Minibinder variants against the 16S rRNA methyltransferase RsmD

Target, RsmD from an Acidobacteriota bacterium: MQVTDGKHKGKYLKTTSSPKARQTARRIREVMFKILFRRIRAKRFLDLCAGCGTVGIEAISRGAIISTFVERSSKMCSFIRQNLKTCGIKEGHGEVVEMEVAPFLKKMAKRRRFWDVVYFDPPVNTNYDDILKYLSRGVTVNPGGVLVIEHHSDTFFPEKIGILKRFRVVVQGETTISFYERK

Starting binder, 64 residues: MSEKEWEIDRKAWKFLIKLARKASRNGGVIVVDLDGSADDPDDSPVARRIKRQYKRYRRRLRRR

The binder's strand pairs with the target strand running from Arg166 to Gln172. Its first helix lies across target Ser153, Phe156 and Glu159, and its Val29 reaches a target helix at Arg27 and Val31. All structures and binding effects here come from computation, not experiment. Mutations are in the binder, and each variant is compared with the parent, the best design so far.

1. R10Q+I17V+D33L. In the first helix, Arg10 touches target Phe156 and Ile17 target Ser153; the strand's Asp33 forms a salt bridge with target Arg168. The predicted effect on binding is unfavorable. All three keep their neighbors, but leucine cannot pair with arginine's polar tip, a plausible cost.

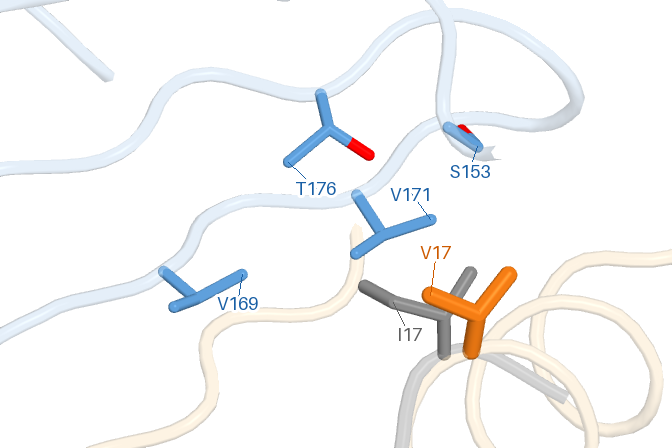
I17V near target Ser153, Val169 and Val171, with the old side chain gray, the new one orange and target residues blue. Throughout, dashed lines are the polar contacts of just the one model drawn; the text follows the consensus of the predictions, so the two can differ.

2. R10W+A20R+G27N+G28S. Arg10 meets target Phe156, Ala20 rests on target Val171, and the two loop glycines lie by target Gln172. This variant is predicted to greatly underperform the parent. Arg20 adds hydrogen bonds to target Ser153 and Gly173, while Asn27 loses a backbone bond to target Arg27. Crowding at position 20 or a strained glycine turn may be responsible.

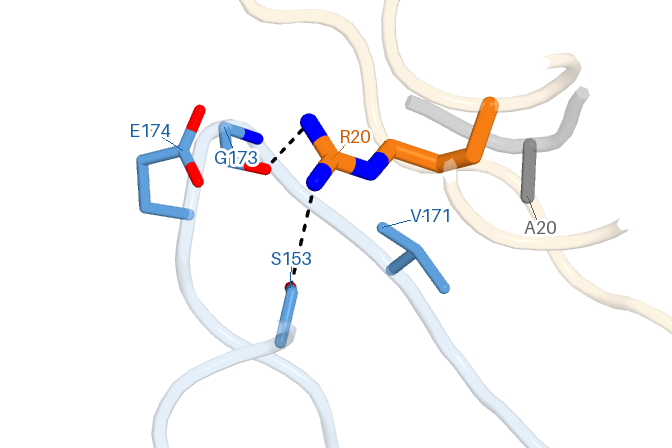
A20R beside target Ser153, Val171 and Gly173.

3. W6Y+R21D+V32I. Trp6 covers target Phe156 and Pro158, Arg21 pairs with target Asp154, and Val32 bonds by its backbone to target Val169. Affinity is expected to match the parent's, and the parent stays. Tyr6 keeps Phe156, Ile32 keeps the strand pairing, and Asp21 loses contact. The salt bridge may be dispensable, or its loss offset.

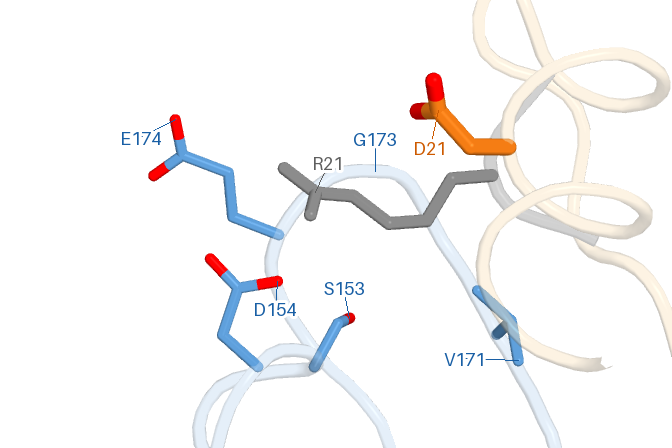
R21D with target Ser153, Asp154 and Glu174.

4. I17M+A20V+V29F+V32A. Ile17 touches target Ser153, Ala20 target Val171, and Val29 the target helix; Val32 pairs with target Val169. There is reason to expect much weaker binding. Most contacts persist, and Phe29 trades target Val31 for Ile28, which explains little. Extra bulk at position 20 or a cavity at 32 could be the cause.

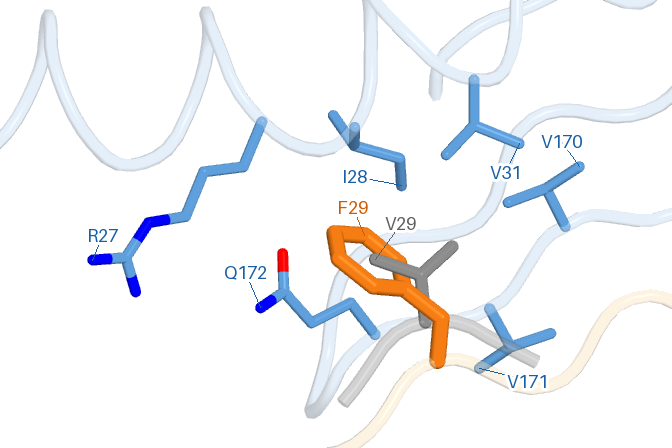
V29F among target Arg27, Ile28, Val31 and Gln172.

5. D9A+S24E+V31A. Asp9 pairs with target Arg166 and bonds to the backbone of target Glu159. Ser24 meets target Gln172 and Gly173, and binder Val31 sits against target Arg168 and Val170. The modelled effect is unfavorable. Glu24 retains its contacts, but Ala9 loses both polar links and Ala31 only grazes the target; either loss could account for it.

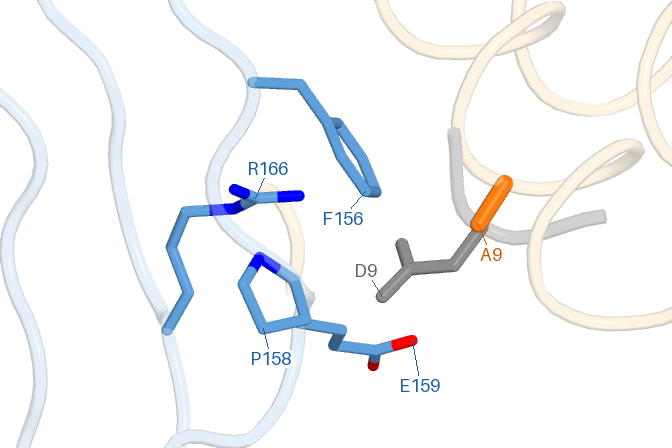
D9A with target Phe156, Glu159 and Arg166.

6. D9L+R21H+G27W+V29Y. Asp9 and Arg21 pair with target Arg166 and Asp154, while Gly27 and Val29 contact target Arg27 and Gln172. The variant is predicted to underperform the parent. Tyr29 adds target Val170, but both salt bridges go, as does position 27's bond to Gln172. Since variant 3 tolerates losing Arg21, positions 9 and 27 are likelier suspects.

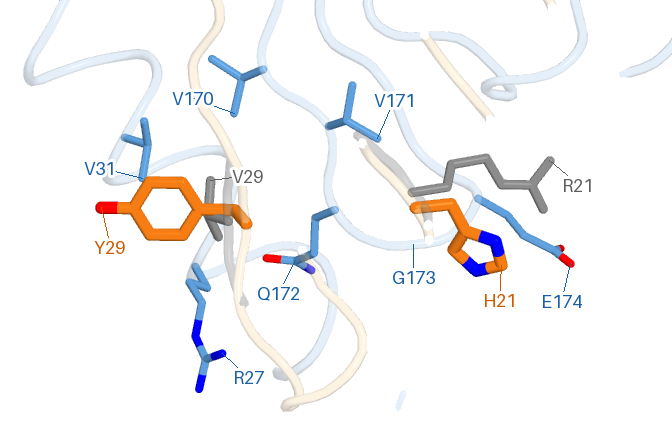
V29Y and R21H with target Arg27, Val170, Gln172 and Gly173.

7. D9N+V32E+D33Q+Y54A. Asp9 and Asp33 pair with target Arg166 and Arg168, Val32 bonds to target Val169, and second-helix Tyr54 grazes Arg166. A large loss in affinity is expected. Both salt bridges and position 32's backbone bond disappear. A charge in this hydrophobic strand position probably disturbs the pairing, and Ala54 may loosen the fold.

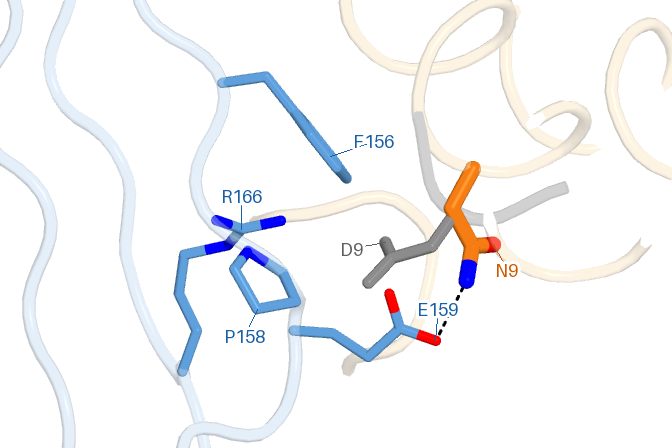
D9N near target Phe156, Glu159 and Arg166.

8. R10M+I17V+L34A. Arg10 touches target Phe156 and Ile17 target Ser153; Leu34, just past the strand, leans on target Arg166 and Phe167. Binding is predicted to be much weaker. Ala34 keeps its backbone bond to Phe167 but no longer nestles against it. The smaller side chains at 17 and 34 may leave gaps.

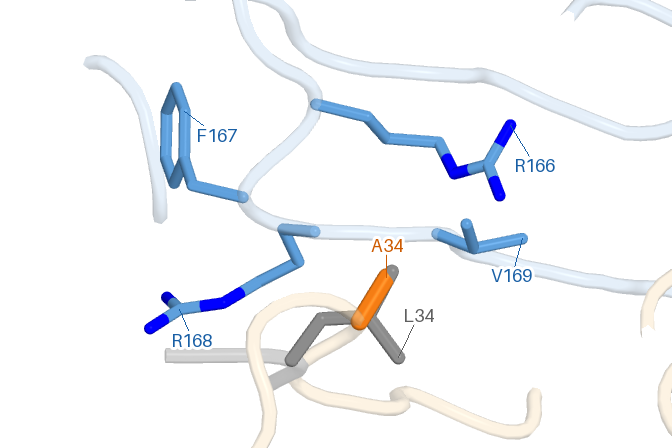
L34A beside target Arg166, Phe167 and Val169.

9. W13M+D40A+D42F. Helix residue Trp13 wedges among target His151, Phe156, Arg166, Val169 and Thr176; loop residues Asp40 and Asp42 make no lasting contact. The predicted effect is favorable, and this variant becomes the parent. Met13 retains Phe156, Arg166 and Val169, Ala40 brushes target Arg168, and Phe42 lands on target Val31 and Lys34. That new hydrophobic patch or methionine's flexibility may help, though neither is tested alone.

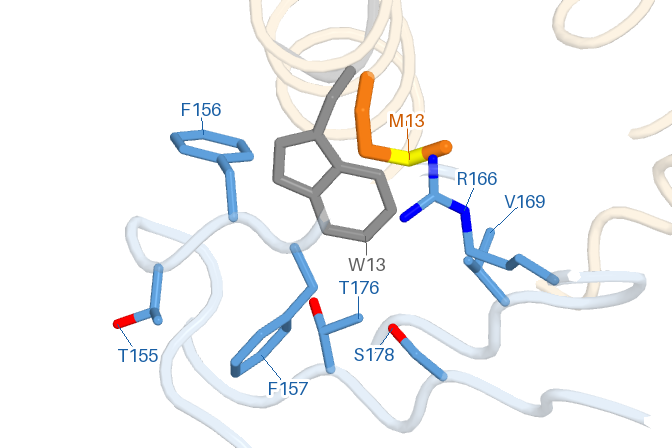
W13M among target Phe156, Arg166, Val169 and Thr176.

10. W6R+A40D+Y57M. Trp6 spans target Phe156 to Pro158, Ala40 brushes target Arg168, and Tyr57 has no stable target contact. This variant is modelled to perform like the parent, which is retained. Arg6 leaves the surface while Asp40 pairs with Arg168. The changes may cancel, or each matter little.

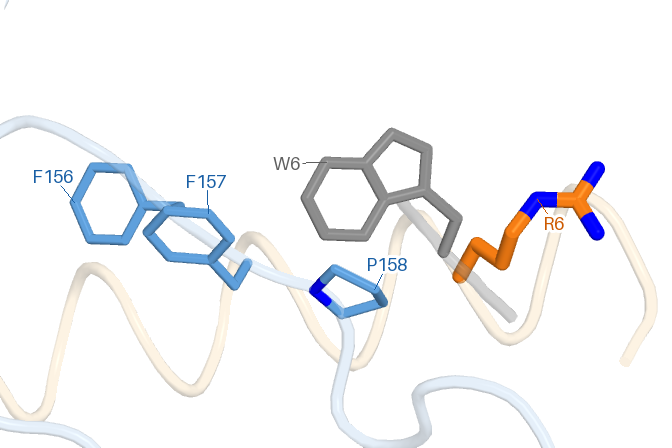
W6R with target Phe156, Phe157 and Pro158.

11. R10E+D33Q+L34M. Arg10 touches target Phe156, Asp33 pairs with target Arg168, and Leu34 lies against target Arg166 and Phe167. Parity in affinity is expected, so the parent stands. Glu10 still touches Phe156, Gln33 hydrogen-bonds to Arg168 and the Phe167 backbone, and Met34 reaches from Phe167 to target Val169. With Val32 in place, unlike in variant 7, a neutral polar residue seems sufficient at 33.

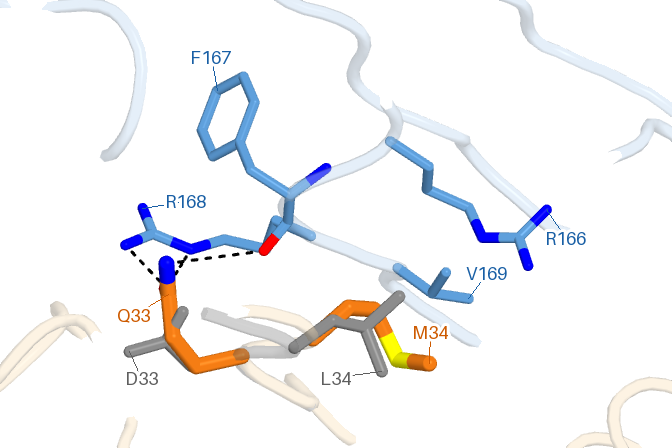
L34M and D33Q along target Arg166 to Val169.

12. L16E+R21Y+G27A. Leu16 skims target Val169, Arg21 pairs with target Asp154, and Gly27 bonds to target Gln172. There is reason to expect far weaker binding. No reliable bound structure emerges, so contacts offer no explanation. Glu16 might destabilize the binder's hydrophobic packing, or the turn may need its glycine.

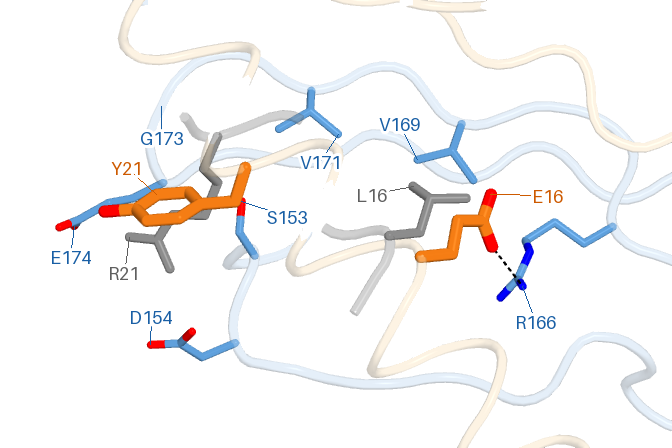
R21Y and L16E with target Asp154, Val169 and Glu174.

13. R21Q+D33E+D39L. Arg21 pairs with target Asp154, and Asp33 and loop residue Asp39 both pair with target Arg168. No effect on binding is predicted, and the parent is unchanged. Gln21 keeps a bond to the target Gly173 backbone, Glu33 preserves its salt bridge, and Leu39 makes only glancing contact. One acidic partner may be enough for Arg168.

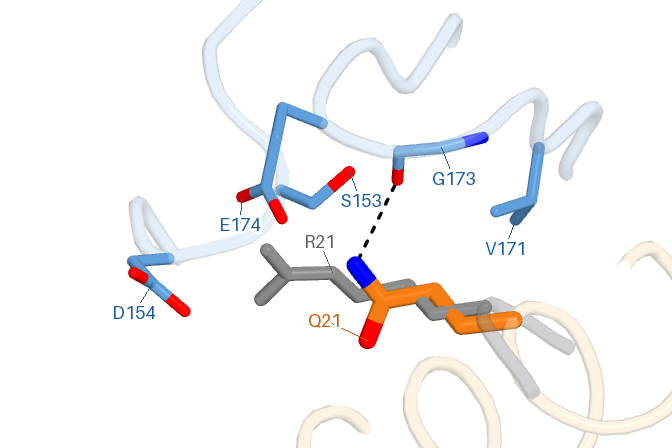
R21Q near target Asp154, Gly173 and Glu174.

14. W6Y+R21K+V32I+A47G. Trp6 spans target Phe156 to Pro158, Arg21 pairs with target Asp154, Val32 lies along target Val169, and second-helix Ala47 stays clear of the target. The variant is predicted to outperform the parent and replaces it. Lys21 bridges Asp154 and target Glu174, while binder Gly36 and Ser37 gain contacts with target Lys183 and Phe167. Tyr6 and Ile32 bring no net gain in variant 3, so lysine's fit between two acids is an appealing but unproven explanation.

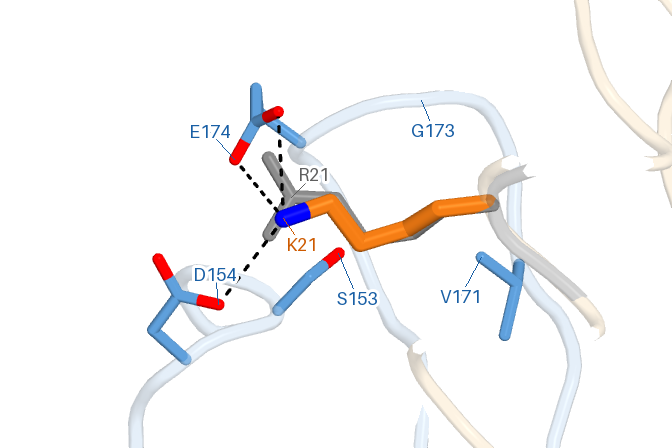
R21K with target Ser153, Asp154 and Glu174.

15. G28K+V29T+R62A. Gly28 grazes target Gln172, Val29 fits between Gln172 and the target helix, and Arg62 has no persistent target contact. Affinity is expected to equal the parent's, and the mutations are not kept. Lys28 hardly engages the target. Thr29 loses target Arg27 and Ile28 but hydrogen-bonds to Gln172, perhaps an even trade.

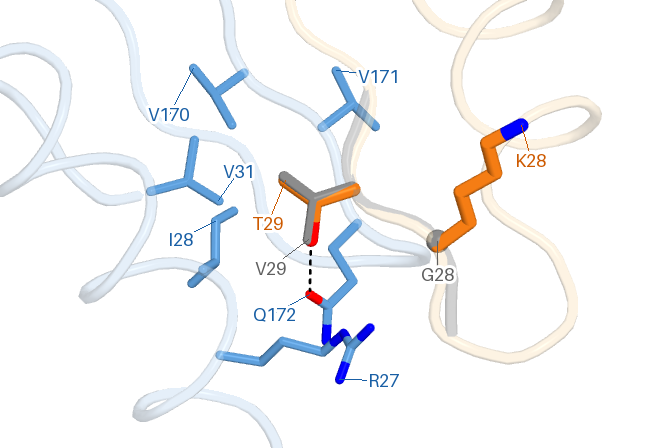
V29T and G28K with target Arg27, Val31 and Gln172.

The best design is variant 14, which carries W6Y+W13M+R21K+V32I+D40A+D42F+A47G. It has a confidently modelled interface and is predicted to bind better than the starting binder.

Final sequence: MSEKEYEIDRKAMKFLIKLAKKASRNGGVIVIDLDGSADAPFDSPVGRRIKRQYKRYRRRLRRR

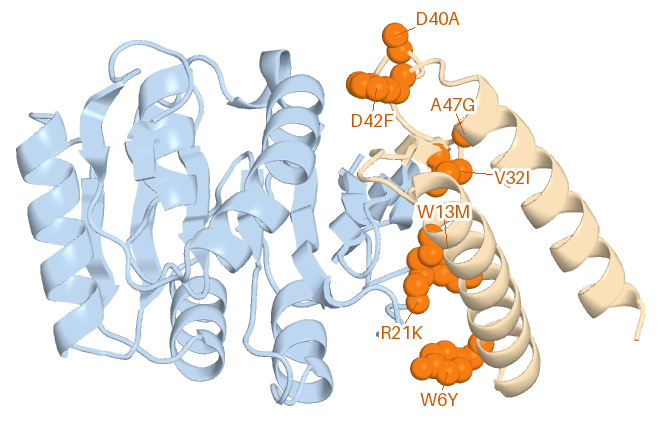
The final complex, with the target pale blue, the binder pale orange and side chains that differ from the start as orange spheres.

Because every variant combines mutations, preferences at single positions are inferences. The predictions favor a binder strand paired with target Phe167, Val169 and Val171, with valine at binder position 31, valine or isoleucine at 32, and leucine or methionine at 34. They favor Asp9 against target Arg166 and an acidic or polar residue at 33 for target Arg168. The improved designs add Met13 by target Phe156 and Phe42 on the target helix, and the best places Lys21 between target Asp154 and Glu174. Binder positions 6, 10 and 21 nonetheless tolerate varied chemistry.

The predictions disfavor combinations that replace Asp9, Ile17 or Gly27, enlarge Ala20, put a charge at 16 or 32, or trim the side chains at 31, 32 and 34 to alanine.